# Covering an aromatic patch on a bacterial nucleotide pyrophosphatase

The target was a bacterial non-canonical purine NTP pyrophosphatase, an enzyme of the family that clears damaged purine nucleotides from the cell's pool. The site posed a mixed chemical problem. Its middle was greasy and rich in aromatic rings: Phe77 and Phe81 in loops, Phe84 and Trp88 in a helix, with Leu74, Phe89 and Leu97 nearby. Around this ran a polar rim made of Gln39, Glu40 and Thr41, the charged residues Lys90, Asp93 and Arg96, and a loop from Ser99 to Asp103. A binder had to cover the grease while still satisfying the polar groups beside it.

The structures and the direction of every binding change described here were computed, and no measurement has confirmed them.

Target sequence: MIKLIFVTGNQKKLEQAKQALSDYDIQLTNQKIETPEIQETDVKKIAEFSAKYAANAINKPVVVTDAGYYINALNGFPGPFIKFVNQWFKPEDLLRLMSGVTDRSVSSSVCVAYCEPNKEPVSFISDNQGILAEAPQGEGPTIDQLYIPNGYNSPIGTLDENERLTLWNMDCWKQLADYLTKQNSPALNNGV

The binder was a 64-residue miniprotein built mostly from β-strands.

Starting binder sequence: RRRLRLSPDLVFEYDDDKNEMTFAIRNQQTGRIYIIIFGGNRLTIIVIDDDDDVVVVVTTDVRR

The two are predicted to dock like this:
């Protein structure tokens, strides 16, 4: 049994992670910790910093995630600044930036970072592709009303709970689980 | 003041004195430049076209 603390206050993230890890002998619990906001654009660097900080603060192994949306026509805006867009933009404000634009492609990246106390983090990244809708639909934060993942015909704000649990590429969590399972093989590491 | 350049056409700046964040975004297809400023419970979007000095300011109060 591998025990991990997912440093998050987001219950949807926790549920998604638990489902992705359901086939592994991993107990995932959550804890909310204030981590410093760093001035960085790379979700990998942000997640690794947060994991290292939290691991040392709790003195236990942790995982954290960070995510970004990268709108191609806007040169990767908003990147990791998802919370700022969801808090400060109405859907119409984000659509205003896309006035006259035909390339509506958007990529999404999520990074899961693992760190033990006093060690360097490791991390894994999953990507999704989609488009920005021309009008908001559904409910939820601004980006949820506009982002249409590939394979869907409407924004994630219109999807039901079951669809939301399965739409994301969760390979980063499975790669982490594989990494942890191999690392915890005691037969190879007996000091002989 | 802290300035972070995300790409040649995307710049981020945070002003500690004003508690204010600014993005400068150039749309690749249209060439329009958007200056996005948020702080003090307000979002401001300034639109700059190449051929015009016309500035369109849209101000939105922050939702709570």

## The Phe84–Trp88 helix and the rim around it

The first candidate combined p.Gln29Lys + p.Phe38Trp. The short version: likely much worse binding, so the starting design was kept. Binder Gln29, in a loop, had hydrogen-bonded to target Thr102 and to the backbone of Thr102 and Asp103. Binder Phe38, on strand 3, had packed against target Phe84 and Trp88. With both mutations the model gave no trustworthy placement, so the new contacts could not be read. One possible reason is that lysine brought a charge to a spot served by a neutral amide.

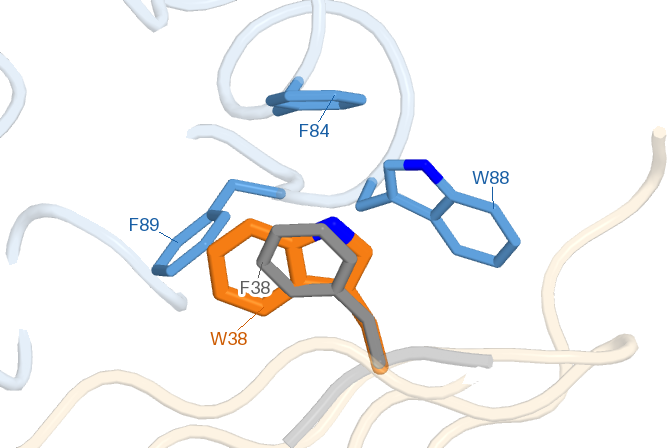
Close-up of p.Phe38Trp with target residues Phe84, Trp88 and Phe89; the old side chain is gray, the new one orange and the target blue. These views use one predicted model apiece and draw its polar contacts as dashes; the description keeps to bonds found in a majority of the models.

Next came p.Thr30Tyr + p.Ile45Leu, and it was this variant's binding that was assessed against the starting design: the prediction was far weaker, and the mutations were dropped. Binder Thr30 had only grazed target Ser99, Gly100 and Val101, and binder Ile45 had lightly touched Phe89, Asp93, Arg96 and Leu97. Again no reliable placement emerged. Such light starting contacts do not explain so large a predicted loss.

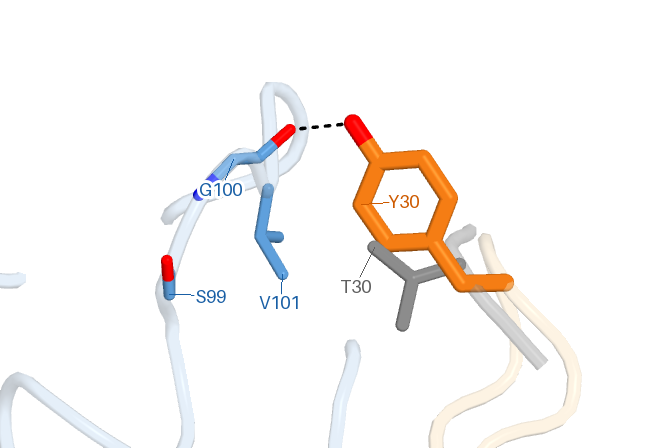
Close-up of p.Thr30Tyr beside target residues Ser99, Gly100 and Val101.

The p.Phe38Leu + p.Thr60Arg variant was likely to bind the target more avidly than the starting design, and it became the best design so far. Leu38 kept its packing on target Trp88 but gave up Phe84. Residue 60, on strand 5, changed more: Thr60 had hardly met target Lys90 and Asp93, whereas Arg60 packed along Lys90 and formed a salt bridge with Asp93. That opposite-charge pairing probably helped, despite the like charge of Lys90 close by, but the two mutations were not separated.

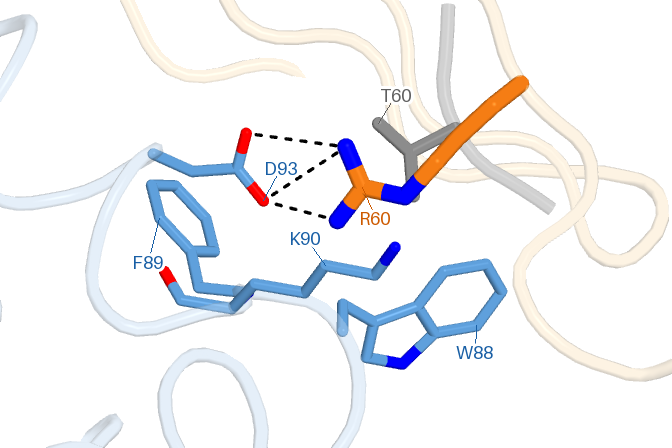
Close-up of p.Thr60Arg with target residues Trp88, Phe89, Lys90 and Asp93.

If p.Asp9Ser + p.Thr30Val were tested, it should come out far behind the best design so far, which therefore stood. Both new side chains gained a contact in the model, Ser9 with target Asn75 and Val30 with target Gly100. Elsewhere, binder Leu4 lost its packing on target Gln39 and Glu40, and binder Ile45 lost Asp93. These modest exchanges do not account for the size of the predicted drop.

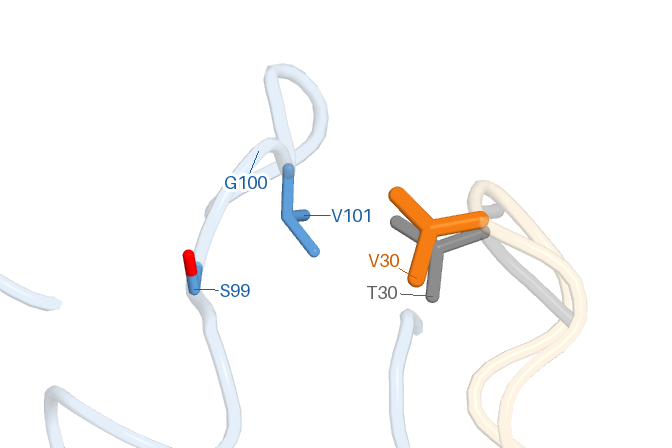
Close-up of p.Thr30Val with target residues Ser99, Gly100 and Val101.

## The Phe77–Phe81 patch and its polar neighbors

The next candidate changed two nearby positions on strand 1, p.Leu10Phe + p.Phe12Tyr. The short version: likely better binding, and both mutations were carried forward. Leu10 had packed on target Asn75, Gly76 and Phe77; Phe10 reached across Gly76, Phe77, Pro78, Gly79 and Phe81. Tyr12 kept the contact with Phe81 and added side-chain hydrogen bonds to the backbone of target Gln39 and Glu40. Binder Leu4 lost its contacts with Gln39, Glu40 and Thr41. A plausible reading is that an aromatic ring suited the greasy patch while a hydroxyl suited its polar edge, though the pair was only tried together.

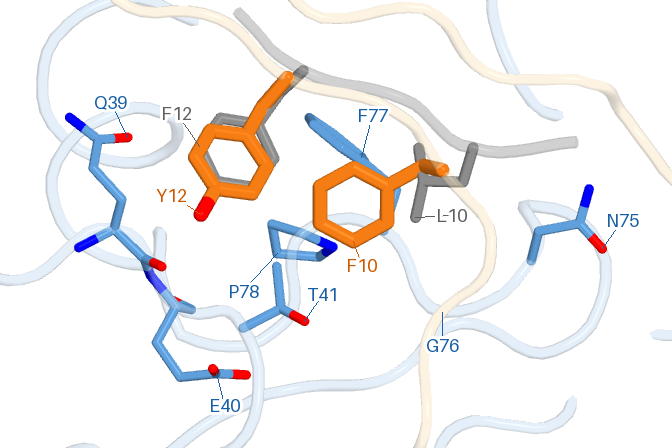
Close-up of p.Leu10Phe + p.Phe12Tyr with target residues Gln39, Glu40, Thr41, Asn75, Gly76, Phe77 and Pro78.

It was then the p.Phe23Tyr + p.Arg32Asn variant whose binding was assessed, and that binding was predicted to be far weaker than that of the best design so far, which was retained. Binder Phe23, on strand 2, had packed on target Phe77, Phe81 and Phe84; Tyr23 kept the first two and lost Phe84. Arg32, on strand 3, had hydrogen-bonded to the backbone of target Ser99, and Asn32 made no lasting contact. The shorter asparagine may simply have failed to reach, but either mutation could have done the damage.

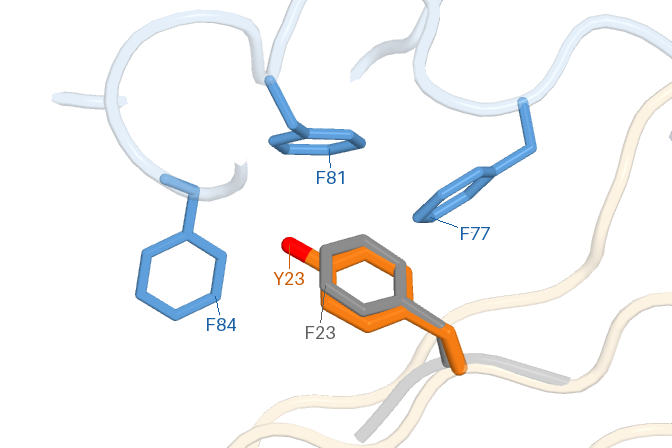
Close-up of p.Phe23Tyr with target residues Phe77, Phe81 and Phe84.

## The Arg96–Leu97 end of the helix

The p.Arg3Leu + p.Tyr34Arg variant was predicted to be a far less avid binder than the best design so far, and was set aside. Binder Arg3 had no steady target contact. Binder Tyr34, on strand 3, had packed on target Leu97 and hydrogen-bonded to the backbone of Arg96. The model could not place this variant dependably, so what replaced those contacts is unknown. Swapping an aromatic ring for a charged chain beside Leu97 is one likely source of trouble.

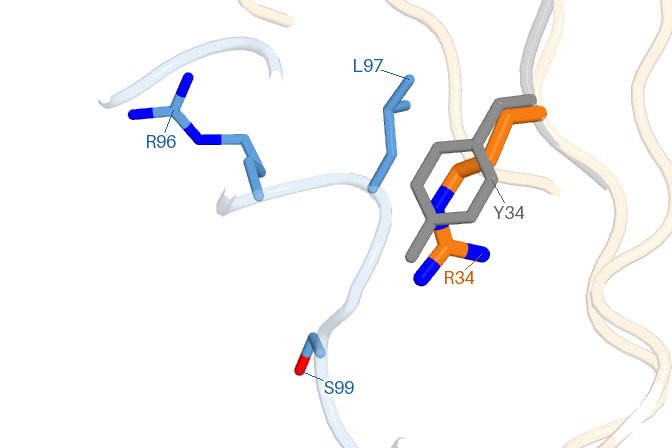
Close-up of p.Tyr34Arg with target residues Arg96, Leu97 and Ser99.

If p.Arg32Lys + p.Tyr34Arg were tested, it should come out far behind the best design so far, which was again kept. This time the pose was readable. Arg34 still packed on target Leu97 but hydrogen-bonded to that residue's backbone instead of Arg96's. Lys32 lost the bond to the Ser99 backbone that Arg32 had made. Binder Tyr12 also lost its bond to the backbone of Gln39. The loss of the tyrosine ring may have counted, since the other contacts at position 34 were largely replaced.

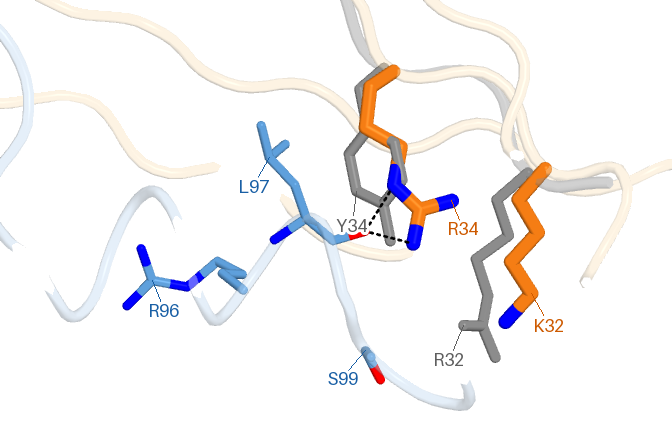
Close-up of p.Arg32Lys + p.Tyr34Arg with target residues Arg96, Leu97 and Ser99.

For p.Ile45Phe + p.Arg60Glu, the short version was: likely worse binding, and neither mutation was adopted. On strand 4, Phe45 made more contact than Ile45, packing on target Phe89 and Leu97 as well as Asp93. On strand 5, Glu60 gave up the salt bridge with Asp93 and set a second negative charge near it. That repulsion probably outweighed the added packing, although the two effects were not isolated.

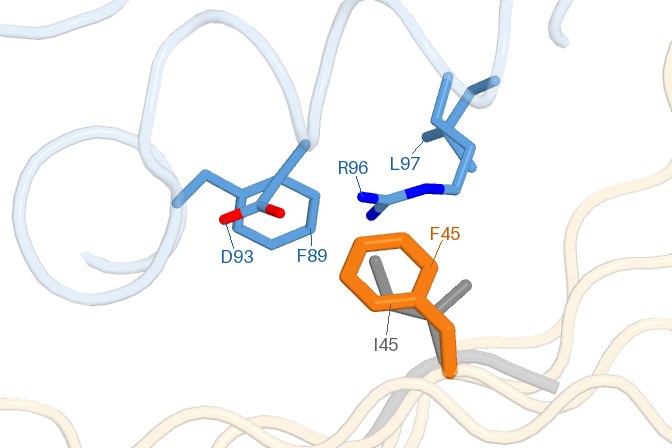
Close-up of p.Ile45Phe with target residues Phe89, Asp93, Arg96 and Leu97.

It was the p.Leu4Gln + p.Val57Gln variant that was assessed next, and its binding was predicted to be on par with that of the best design so far, which stayed in place. Binder Leu4 had by then only grazed target Ser107, and Gln4 made no steady contact. Val57, on strand 5, had packed on Arg96, which Gln57 merely brushed. With so little contact at stake, a near-neutral result is unsurprising.

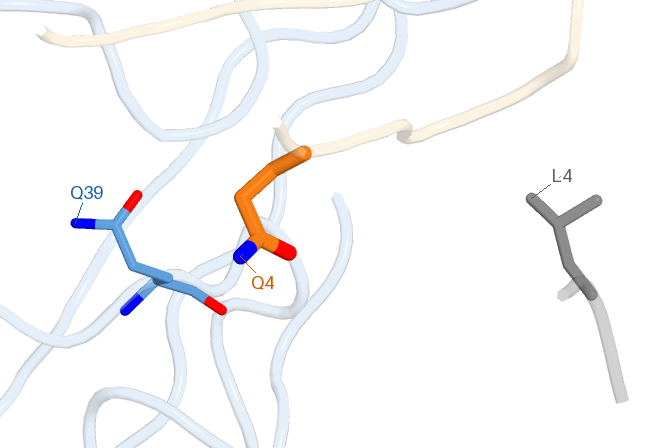
Close-up of p.Leu4Gln, with the old binder laid onto the new pose, near target residue Gln39.

## The aromatic patch and the Val101–Asp103 loop together

The p.Phe10Met + p.Gln29His variant was predicted to be a less avid binder than the best design so far, and was not carried forward. Met10 still packed on target Phe77, Pro78 and Phe81, and picked up Thr41, but lost Gly76 and Gly79. His29 kept a hydrogen bond to Asp103 but lost those to Thr102 and to the loop's backbone. Losing those polar contacts may have contributed, as may losing the ring at position 10.

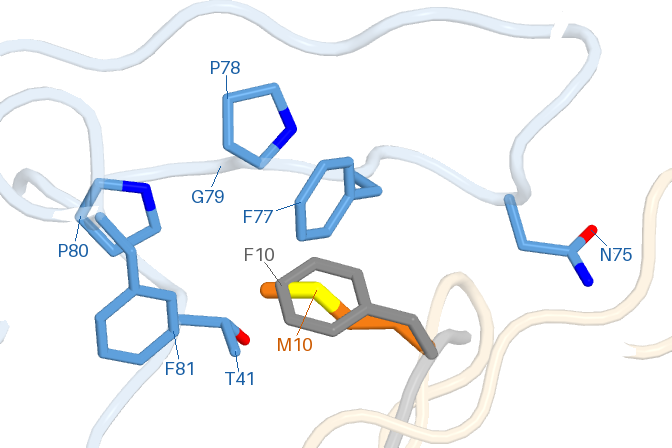
Close-up of p.Phe10Met with target residues Thr41, Asn75, Phe77, Pro78, Gly79, Pro80 and Phe81.

If p.Phe23Met + p.Leu43Asp were tested, it should come out far behind the best design so far, which remained the reference. Met23 held on to target Phe77 but lost Phe81 and Phe84. On strand 4, Asp43 still packed on Trp88, as Leu43 had, but placed a charge against a greasy ring. Either change could be costly, and the pair cannot tell them apart.

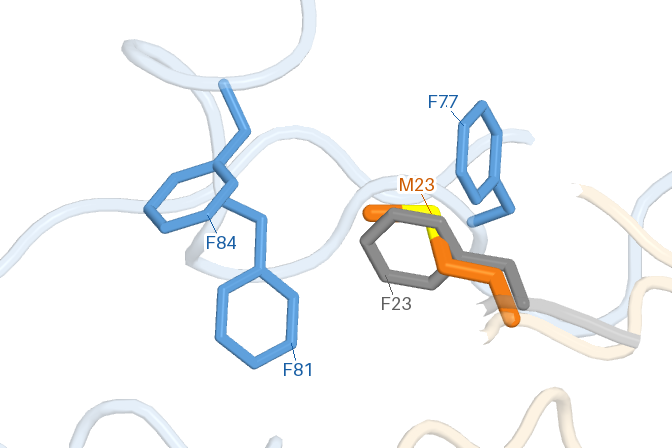
Close-up of p.Phe23Met with target residues Phe77, Phe81 and Phe84.

Position 10 was changed again in p.Phe10His + p.Gln29Tyr. The short version: likely worse binding, so Phe10 and Gln29 were kept. His10 hydrogen-bonded to the backbone of target Asn75 but lost all of Phe10's packing on the patch. Tyr29 packed on Ala73 and Asp103 and hydrogen-bonded to Asp103, without the bonds to Thr102. A smaller, more polar ring was probably a poor exchange for phenylalanine here.

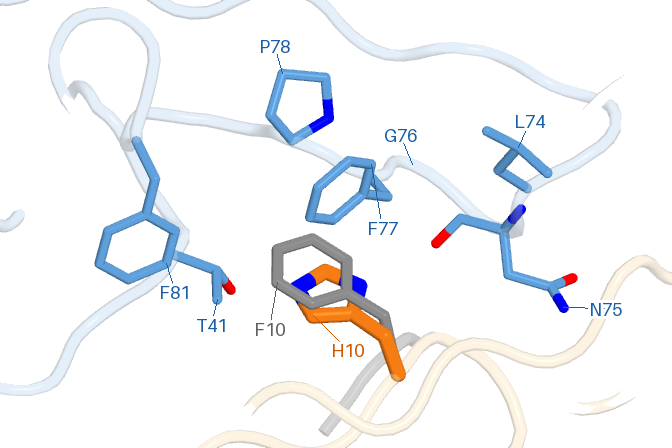
Close-up of p.Phe10His with target residues Thr41, Leu74, Asn75, Gly76, Phe77, Pro78 and Phe81.

It was the p.Gln29Ser + p.Leu43Trp variant whose binding came under assessment next, predicted to be far weaker than that of the best design so far, which was unchanged. Ser29 touched only target Val101, and every hydrogen bond made by Gln29 was gone. Trp43 actually gained contacts, packing on Trp88 and Asp93 and hydrogen-bonding to the backbone of Trp88. Serine is probably too short to do glutamine's work in this loop.

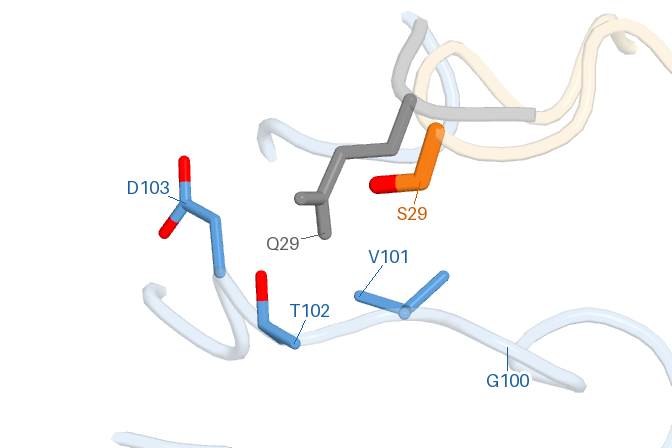
Close-up of p.Gln29Ser with target residues Gly100, Val101, Thr102 and Asp103.

The p.Phe23Ala + p.Arg26Val variant was predicted to be a far less avid binder than the best design so far, and was rejected. Ala23 had no steady target contact, leaving Phe77, Phe81 and Phe84 without a partner at that position. Val26, also on strand 2, kept the hydrogen bond that the binder's backbone made to Asn75. The contacts therefore point to the lost phenylalanine ring as the likelier cause, without proving it.

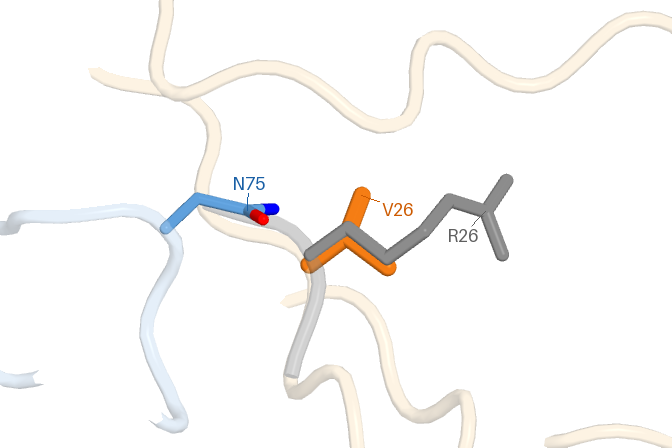
Close-up of p.Arg26Val with target residue Asn75.

## Leu74 and the neighboring loops

If p.Asn27Val + p.Arg63Pro were tested, it should come out ahead of the best design so far, and it took over that role. Binder Asn27, on strand 2, had packed on target Leu74 and hydrogen-bonded to the backbone of Leu97. Val27 kept the packing and gave up the bond. Residue 63, in a loop near the binder's end, had no steady target contact before or after. A greasy side chain probably suited Leu74 better than a polar one, but any share due to Pro63 is unknown.

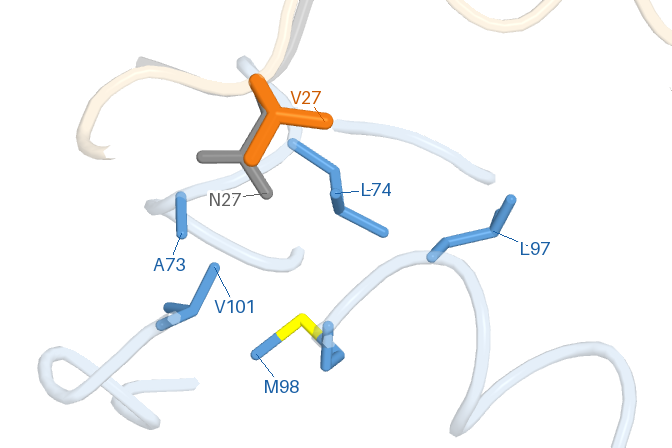
Close-up of p.Asn27Val with target residues Ala73, Leu74, Leu97, Met98 and Val101.

For p.Ile25Met + p.Gln29Arg, the short version was: likely much worse binding, and the best design so far was left as it stood. Met25, on strand 2, packed on target Phe77 and Phe81 where Ile25 had packed on Leu74 and Phe77. Arg29 abandoned Thr102 and Asp103, packing on Leu74 and hydrogen-bonding to the backbone of Leu97 and Ser99. The whole binder shifted, and Phe10 lost Asn75 and Gly76. The longer, charged arginine may have been hard to fit where glutamine had sat.

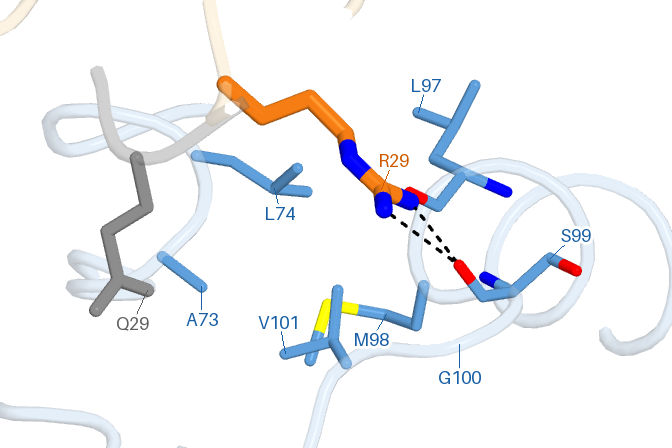
Close-up of p.Gln29Arg, with the old binder laid onto the new pose, and target residues Ala73, Leu74, Leu97, Met98, Ser99, Gly100 and Val101.

## The assembled interface

The overall best design carried p.Leu10Phe + p.Phe12Tyr + p.Asn27Val + p.Phe38Leu + p.Thr60Arg + p.Arg63Pro, and was predicted to bind far better than the starting design.

Best binder sequence: RRRLRLSPDFVYEYDDDKNEMTFAIRVQQTGRIYIIILGGNRLTIIVIDDDDDVVVVVTRDVPR

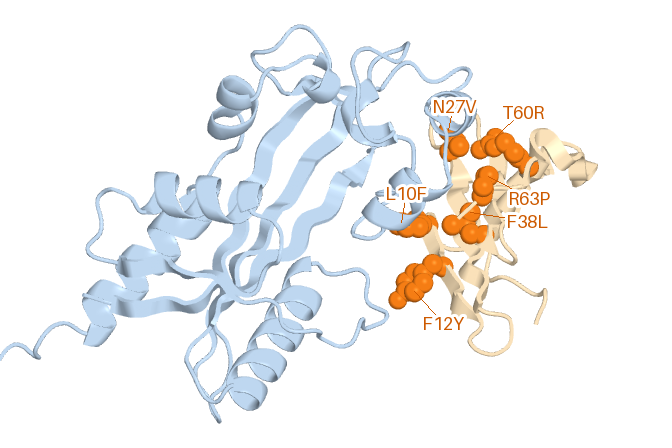
The whole complex, with the target in pale blue, the binder in pale orange and the side chains that differ from the start as orange spheres.

## What this target wants from a binder

The predictions favored aromatic side chains over the Phe77–Phe81 patch. Phenylalanine at binder position 10 was preferred to leucine, methionine and histidine, and phenylalanine at 23 to tyrosine, methionine and alanine. Each comparison included a second mutation, so the trend is firmer than any single case. Tyrosine at 12 added polar contacts at Gln39 and Glu40.

Beside Leu74, the model favored a small greasy residue, valine, at position 27. Near Trp88, leucine served at 38 and 43, while tryptophan at 38 and aspartate or tryptophan at 43 appeared only in candidates predicted to be weaker. Arginine at 60 matched Asp93, and glutamate there came out worse in the predictions.

Gln29 looked hardest to replace. Lysine, histidine, tyrosine, serine and arginine all accompanied predicted losses, consistent with a need for a neutral side chain that can hydrogen-bond to Thr102 and Asp103. Tyr34 likewise seemed worth keeping against Arg96 and Leu97, since arginine failed to match it in two different pairings.

What the predictions advised against was shrinking or polarizing the aromatic core, putting negative charge near Asp93, and disturbing the Gln29 loop. Positions 4 and 57 seemed more forgiving, as glutamine at both made little predicted difference. Contact counting alone was a poor guide: some candidates predicted to be weaker gained contacts, and the predicted losses seen with changes at Thr30 remain unexplained.